Editing an antibody Fv against a SUI1 domain-containing protein

The target, a SUI1 domain-containing protein: MTDTLVYSTETGRIKTEKPQPTRPKGDGIVRIQRQVSGRKGNGVCVITGLDLSDDELKKLATELKKRCGCGGAVKDGTIEIQGEKRDLLKDLLEQKGYRVKLAGG

The starting Fv: VH: EVQLVESGAEVKKPGSSVKVSCKASGYIDPAQPLHWVRQAPGQGLEWMGGIIEFFGTAYYAQKFQGRVTITADESTSTAYMELSSLRSEDTAVYYCARNVYSSGQWNTVWGQGTTVTVSS VL: QSALTQPASVSGSLGQSVTISCTGTSSDIGGGYYISWYQQHPGKAPNLMIYETTRPSGVSNRFSGSKSGNTASLTISGLQAEDEADYYCSSSAYGKLIVFGGGTKLTVL

Computed backbone of the complex, before any changes:
Amino acid sequence: MTDTLVYSTETGRIKTEKPQPTRPKGDGIVRIQRQVSGRKGNGVCVITGLDLSDDELKKLATELKKRCGCGGAVKDGTIEIQGEKRDLLKDLLEQKGYRVKLAGG
Amino acid sequence: EVQLVESGAEVKKPGSSVKVSCKASGYIDPAQPLHWVRQAPGQGLEWMGGIIEFFGTAYYAQKFQGRVTITADESTSTAYMELSSLRSEDTAVYYCARNVYSSGQWNTVWGQGTTVTVSS
Amino acid sequence: QSALTQPASVSGSLGQSVTISCTGTSSDIGGGYYISWYQQHPGKAPNLMIYETTRPSGVSNRFSGSKSGNTASLTISGLQAEDEADYYCSSSAYGKLIVFGGGTKLTVL
């Protein structure tokens, strides 16, 4: 079993049975916003605009948490990464092929 | 350096299927997509679809939905594109291409192309 | 459905400059999509010339790219005989969709 597409005799080619979206939702820009209010005095980075399924978001979040050495979570179609990591996250996501803006201040 | 080598030319009859392979050498970041692009004789480039191995997800151009299946085998660093229910207008050169990031720069690496001829 | 419009052909004399346009919608060019330019000589695979406005290593500084509104442009200065080729623009969003322009044949006079 490879870890590319999910192929088995039971599941078939799940991704090929559904209509594919022809265009990503939103404007195609991934945004990373720093938030500090409502957190335990530490900021978080909120990553939006990824246009990924929940499963895909979880895979990406695991990778980003590992690379940043930080906690984080998937929440409401976004990824949150603890700490002051906007520049590192921008570099990591751009190296994967995303167009990234640092949003807010 | 990443290199992409495709399988050899194929001659097919209408109604059959073709499966083209694309083997990579060198380091591959599985989050960087691999694409299949075809070019009919005298025509432009046409994106068929791609795969992001990191997610295990293939994406297809609407025109090819239902006829194309894109897969990858990590253990051999090989991706595949299978096109079914072939017609004469599917005669084309089929390229694989991968976006790669190296030495602070993006590039696109292309396979040499696989000629598929569909004729009765 | 999105389409990128390029002129079918352009020409320029040796040593001159030429600009090839690529026009789409704000969803194709004016948003966050990456615009790329490819050169293709007959019988060969395409070669990346411009990624957004950046040239990959090994591409001559005679090639430059720009984007304004819904139009991307490839400019080739100091035209040389080997610049005679087909040129394609593309618009892409991280592996999920690529749209190519129809291609432009550049003739060097």

Numbering is sequential along each chain. Binder residues carry VH or VL, and all others belong to the target. At the start, VH covers a patch around Leu52, Glu56 and Leu60, VL meets the loop from Arg23 to Asp27, and both touch the stretch from Gln95 to Arg99. Every structure and outcome here is computed, and none has been tested by experiment.

For predicted binding, is changing VH glycine 56 to proline, VH threonine 57 to asparagine and VL tyrosine 94 to phenylalanine an upgrade or a downgrade? A large downgrade. Originally, VH Thr57 hydrogen-bonds to Glu56, and VL Tyr94 lies against Lys96, Gly97 and Tyr98. The variant cannot be placed reliably. Proline may distort its loop, but the three edits cannot be separated.

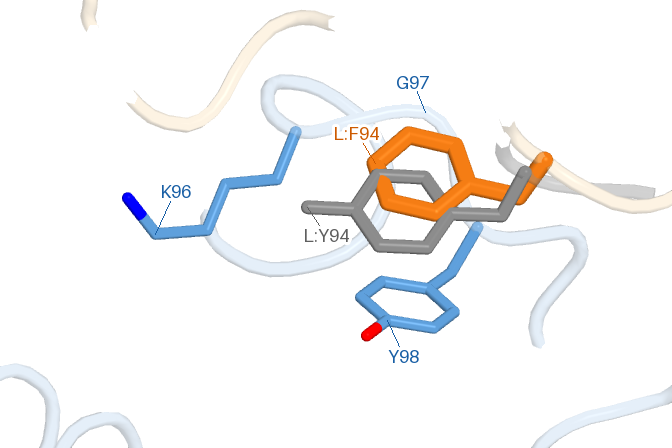
VL tyrosine 94 to phenylalanine, overlaid on the earlier pose, with the old side chain gray, the new one orange and target Lys96, Gly97 and Tyr98 blue. In every panel, a dashed line is a polar contact in that particular model; some don't hold up in repeat predictions, and the text doesn't count them.

True or false: changing VH alanine 31 to glutamate and VL glycine 32 to leucine weakens predicted binding. True, greatly, and no dependable complex emerges. VH Ala31 only grazes Lys96, whereas VL Gly32 bonds backbone to backbone with Asp27, a close approach that leucine may obstruct.

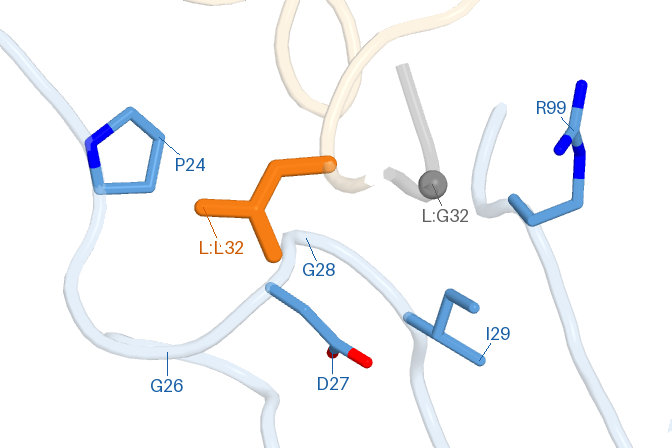
VL glycine 32 to leucine, overlaid on the earlier pose near target Gly26, Asp27 and Gly28.

How do VH phenylalanine 55 to tyrosine, VL glycine 32 to glutamine and VL tyrosine 94 to histidine affect the modelled bound state? They destabilise it. The pose shifts, and VH Tyr55 gains a hydrogen bond to Tyr98 but leaves Leu60. VL Gln32 touches Asp27 without the backbone bond, and VL His94 exchanges Lys96 and Gly97 for Gly28. The new polar contacts apparently fail to repay these losses.

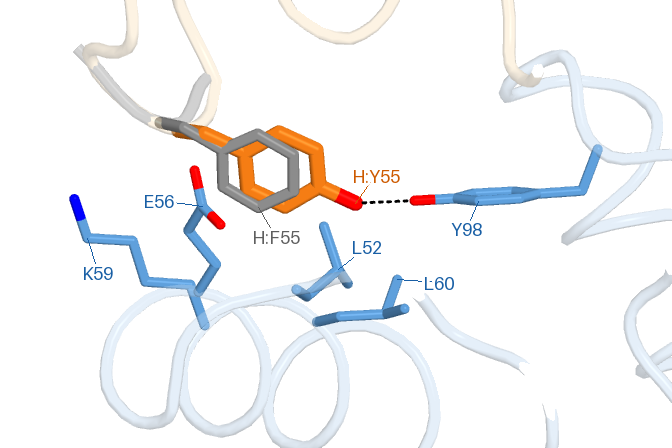
VH phenylalanine 55 to tyrosine in the new pose, among target Leu52, Glu56, Leu60 and Tyr98.

Is VH phenylalanine 55 to asparagine an upgrade or a downgrade for expected binding? A large downgrade, with no trustworthy pose. The original ring rests on Leu52, Glu56 and Leu60. This isolated edit suggests that the two leucines need a broad hydrophobic partner, which a small polar amide cannot supply.

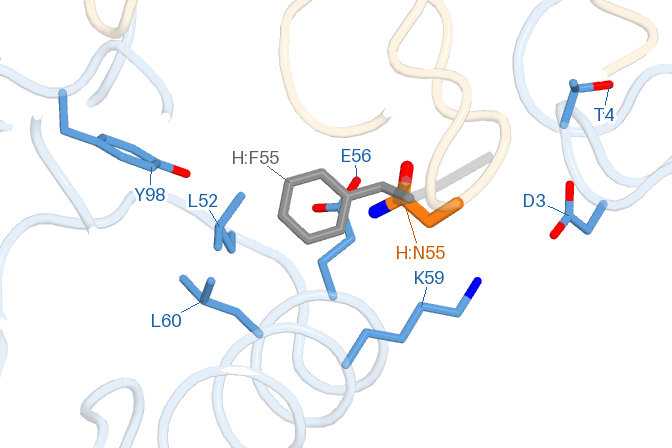
VH phenylalanine 55 to asparagine, overlaid on the earlier pose near target Leu52, Glu56, Lys59 and Leu60.

True or false: VL tyrosine 34 to phenylalanine with VL alanine 93 to serine makes a weaker predicted binder. False, it is predicted to be stronger, and both edits enter the best design so far. In a shifted pose, VL Phe34 still lies against Tyr98 and Arg99 but no longer hydrogen-bonds to their backbone. VL Ser93 touches Pro24, as alanine does. These contacts do not explain the gain.

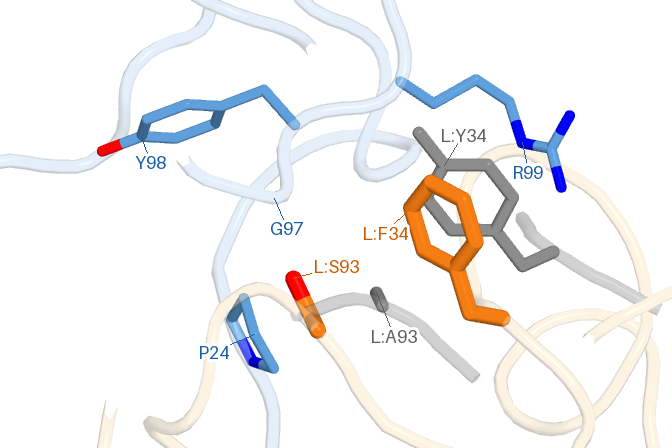
VL tyrosine 34 to phenylalanine and VL alanine 93 to serine, with target Pro24, Tyr98 and Arg99.

What do VL phenylalanine 34 to lysine and VL glutamate 52 to glutamine do to the computed bound state? They destabilise it. VL Lys34 leaves Tyr98 and Arg99 for Gly97, and neutral VL Gln52 loses the salt bridge to Arg99. Depriving that arginine of both a ring and a countercharge probably outweighs the contacts VL Tyr33 gains with Gly26 and Asp27.

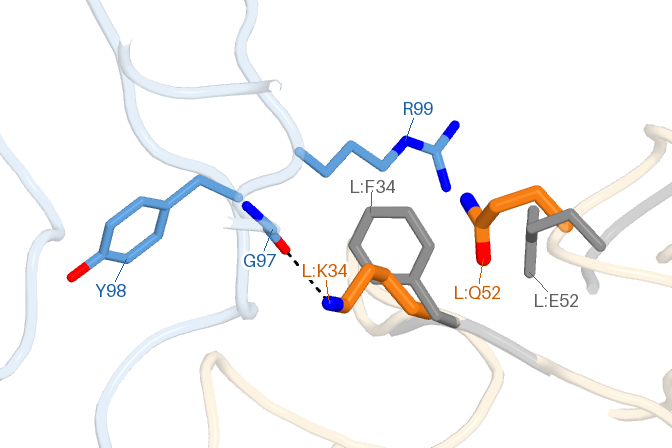
VL phenylalanine 34 to lysine and VL glutamate 52 to glutamine, with target Gly97, Tyr98 and Arg99.

Are VH alanine 58 to threonine, VL isoleucine 29 to phenylalanine and VL glycine 31 to aspartate a predicted upgrade or downgrade? An upgrade, and all three are kept. The first two positions make no lasting target contact before or after. VL Asp31 turns glancing contacts into packing against Ile29 and a hydrogen bond from its backbone to Arg99. As the pose shifts, VH Trp47 reaches Thr22, VH Gln65 reaches Pro19 and VL Tyr33 bonds to Arg23, although VH Phe55 stops resting on Lys59. The wider footprint may explain the gain, but no single edit can claim it.

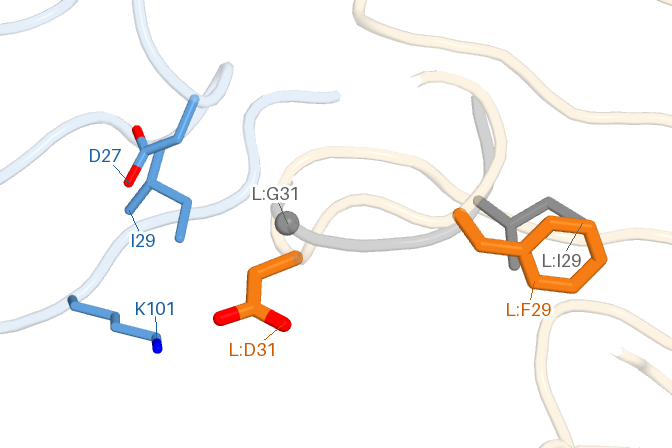
VL glycine 31 to aspartate and VL isoleucine 29 to phenylalanine, with target Asp27, Ile29 and Lys101.

True or false: VL tyrosine 33 to arginine with VL phenylalanine 34 to tyrosine weakens modelled binding. True, by a wide margin. VL Arg33 loses the tyrosine's contacts with Arg23 and Pro24 and only brushes Arg99, while the salt bridge from VL Asp28 to Arg23 disappears. VL Tyr34 adds hydrogen bonds to the target backbone without rescuing the variant. A positive charge plausibly fits badly between two target arginines.

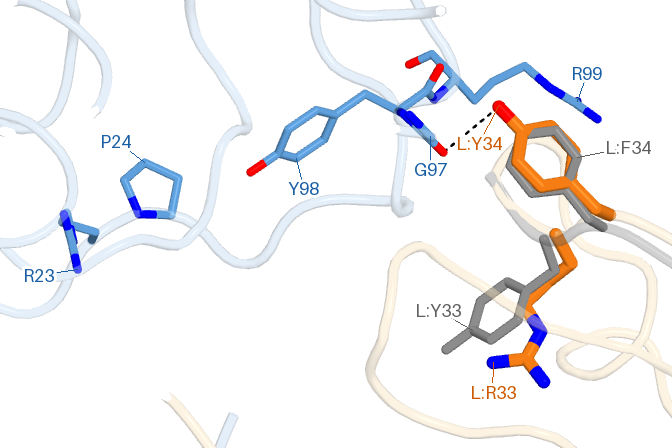
VL tyrosine 33 to arginine and VL phenylalanine 34 to tyrosine, with target Arg23, Pro24, Tyr98 and Arg99.

How would you characterise the impact of VH alanine 31 to serine, VL phenylalanine 34 to tryptophan and VL valine 99 to glutamine? The predicted bound state is destabilised. VH Ser31 adds a hydrogen bond to Lys96, but VL Trp34 trades Tyr98 for a bond to the Gly97 backbone, and VL Gln99 loses a faint contact with Arg23. The larger ring may drive the accompanying shift, which costs contacts at Pro19 and Thr22.

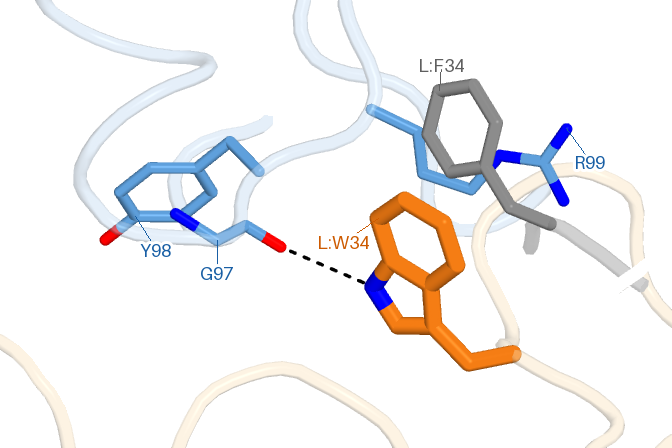
VL phenylalanine 34 to tryptophan, with target Gly97, Tyr98 and Arg99.

For predicted binding, is VL serine 93 to alanine with VL glycine 95 to asparagine an upgrade or a downgrade? Neither; this step is a sideways move and is not kept. VL Ala93 eases away from Pro24. VL Asn95 takes up contacts with Lys96 and Gly97, while VL Tyr94 leaves them for Pro24 and Gly28. Gains and losses seem to cancel.

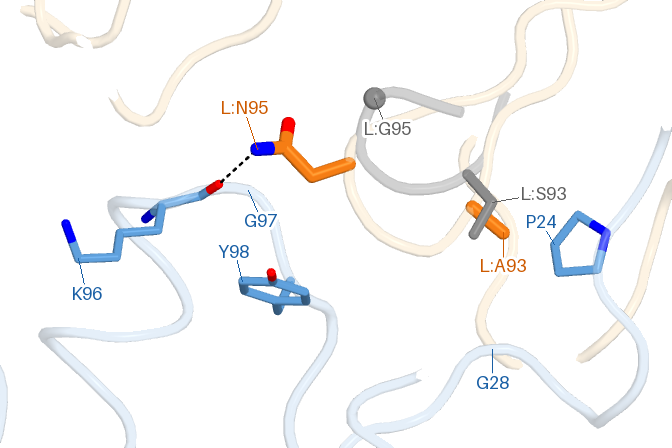
VL serine 93 to alanine and VL glycine 95 to asparagine, with target Pro24, Gly28, Lys96 and Gly97.

True or false: VH tyrosine 101 to phenylalanine with VL glutamate 52 to leucine lowers expected affinity. True. Either VH ring rests on Gln95, but VL Leu52 can only lean on Arg99, where glutamate forms a salt bridge. That loss is a likely cause, though the shifted pose also breaks the bond from VH Gln32 to Gln95.

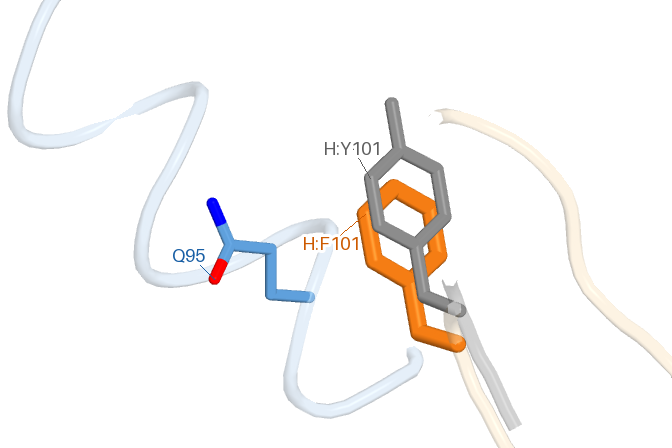
VH tyrosine 101 to phenylalanine, beside target Gln95.

How does the modelled bound state respond to VL phenylalanine 34 to isoleucine and VL glutamate 52 to aspartate? It is destabilised. VL Asp52 preserves the salt bridge, but VL Ile34 loses Tyr98 and scarcely reaches Arg99, and VL Tyr33 loses its bonds to Arg23 and Arg99. Charge alone seems insufficient here; the flat ring, the longer acid or both may matter.

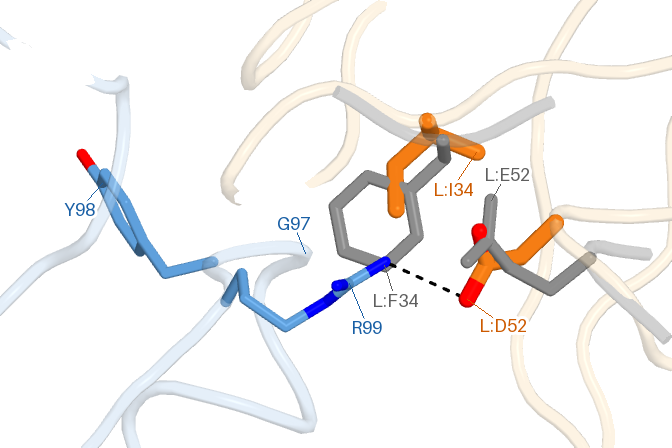
VL phenylalanine 34 to isoleucine and VL glutamate 52 to aspartate, with target Gly97, Tyr98 and Arg99.

Is VL aspartate 31 to tryptophan an upgrade or a downgrade in computed binding? A large downgrade, leaving the binder's placement uncertain. Aspartate sits against Ile29 and bonds through its backbone to Arg99. Since glycine is also accommodated here, tryptophan's bulk is a likelier problem than the missing charge alone.

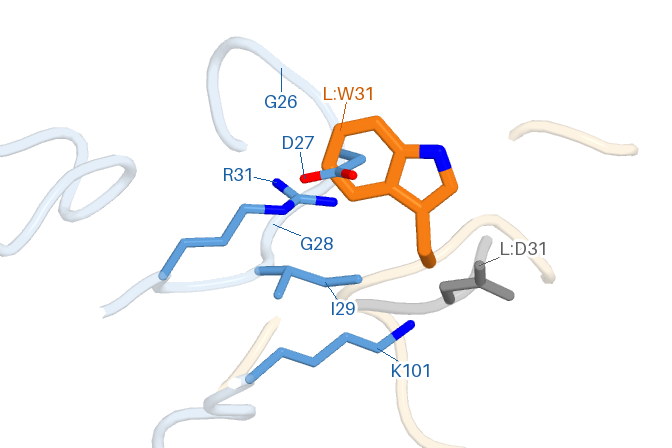
VL aspartate 31 to tryptophan, overlaid on the earlier pose near target Asp27, Ile29, Arg31 and Lys101.

True or false: VL glycine 32 to tyrosine, VL tyrosine 33 to tryptophan and VL lysine 96 to serine together weaken predicted binding. True, severely, and no reliable pose remains. Beforehand, VL Gly32 bonds to Asp27, VL Tyr33 engages Arg23, Pro24 and Arg99, and VL Lys96 forms a salt bridge with Asp51. Crowding and the lost charge pair could both contribute.

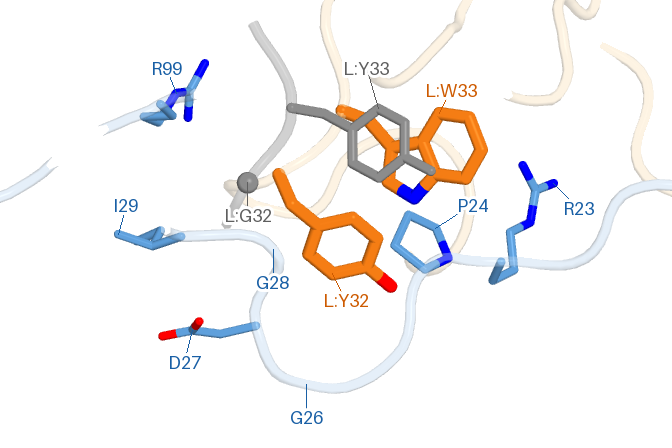
VL glycine 32 to tyrosine and VL tyrosine 33 to tryptophan, with target Arg23, Pro24, Asp27 and Arg99.

What is the impact of VL serine 92 to phenylalanine on the modelled bound state? It is strongly destabilised. Neither residue holds a target contact, and VL Lys96 even gains one with Pro24, so the contacts offer no explanation. The ring may disturb packing within the antibody.

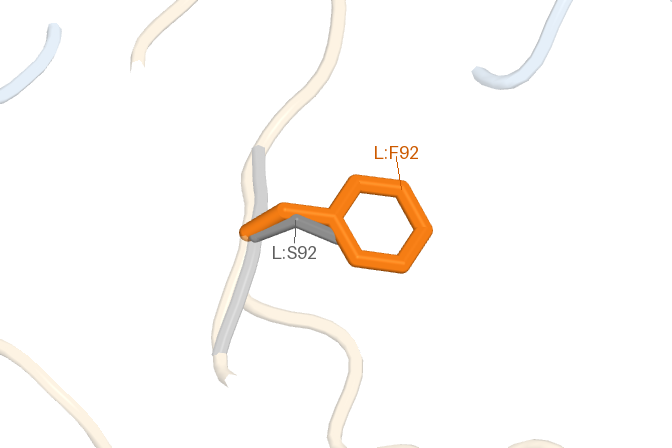
VL serine 92 to phenylalanine in the new pose, with no target residue close enough to draw.

For predicted binding, is VH glutamine 32 to arginine an upgrade or a downgrade? An upgrade, and it joins the best design so far. Arginine keeps the hydrogen bond to the Gln95 backbone and adds packing against target Lys96. Elsewhere, VL Leu97 gains a backbone bond with Thr22, and VL Lys96 reaches Arg23 while losing its bond to the Asp51 backbone. The longer side chain may help both directly and by adjusting the wider fit.

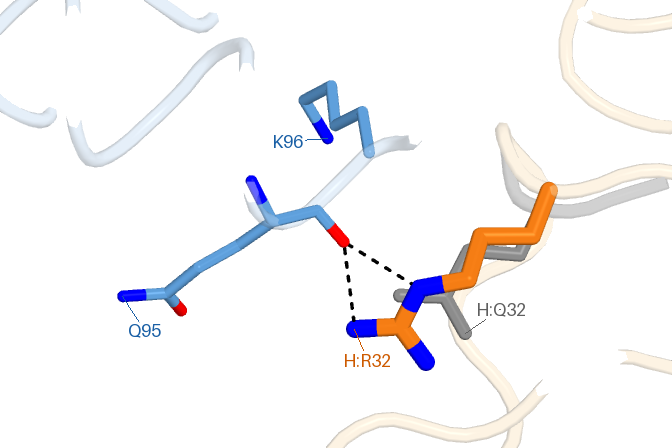
VH glutamine 32 to arginine in the new pose, with target Gln95 and Lys96.

True or false: VH asparagine 107 to threonine with VL isoleucine 98 to alanine makes a weaker predicted binder. True. Neither position steadily touches the target before or after, yet the bond from VL Leu97 to Thr22 and the packing of VL Lys96 against Arg23 vanish as the Asp51 backbone bond returns. One or both original residues may support the binding loops from behind.

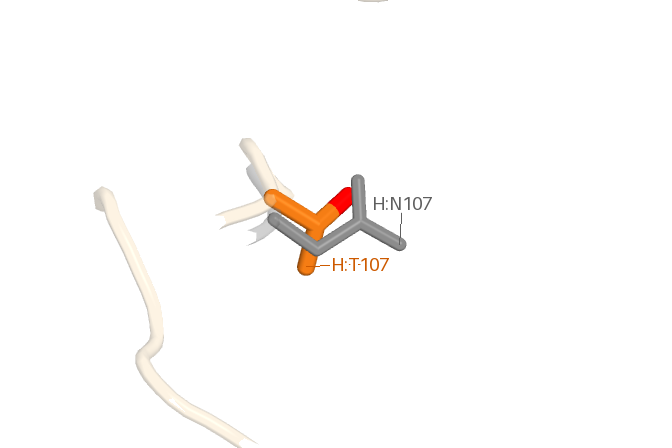
VH asparagine 107 to threonine, with no target residue close enough to draw.

The best design overall carries VH Arg32 and VH Thr58 with VL Phe29, VL Asp31, VL Phe34 and VL Ser93. Its interface is modelled with confidence, and it is predicted to bind far better than the start.

Its sequence: VH: EVQLVESGAEVKKPGSSVKVSCKASGYIDPARPLHWVRQAPGQGLEWMGGIIEFFGTTYYAQKFQGRVTITADESTSTAYMELSSLRSEDTAVYYCARNVYSSGQWNTVWGQGTTVTVSS VL: QSALTQPASVSGSLGQSVTISCTGTSSDFGDGYFISWYQQHPGKAPNLMIYETTRPSGVSNRFSGSKSGNTASLTISGLQAEDEADYYCSSSSYGKLIVFGGGTKLTVL

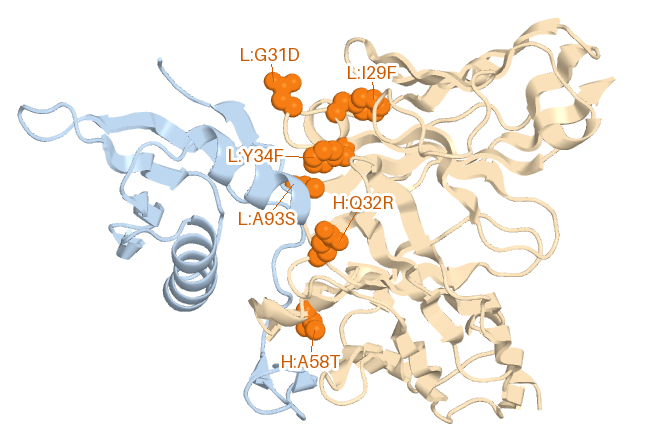
The final complex, with the target pale blue, the binder pale orange and side chains that differ from the start as orange spheres.

Against this target, the predictions favor hydrophobic rings at VH 54 and VH 55 over the patch containing Leu52 and Leu60, and arginine at VH 32 beside Gln95 and Lys96. VH Tyr101, VH Trp106 and VL Tyr94 add aromatic cover from Gln95 to Tyr98. Around Arg99 they favor phenylalanine at VL 34 and glutamate at VL 52, although neither is tested alone. The remaining loop contacts suit a compact aspartate at VL 31, which ends up paired with Lys101, glycine at VL 32 and tyrosine at VL 33, with salt bridges from VL Asp28 to Arg23 and VL Lys96 to Asp51.

The predictions argue most directly against a small polar residue at VH 55 and bulky rings at VL 31 or VL 92. Combined edits also caution against enlarging VL 32, placing positive charge at VL 33 or VL 34, and giving up aromatic packing merely to add a hydrogen bond.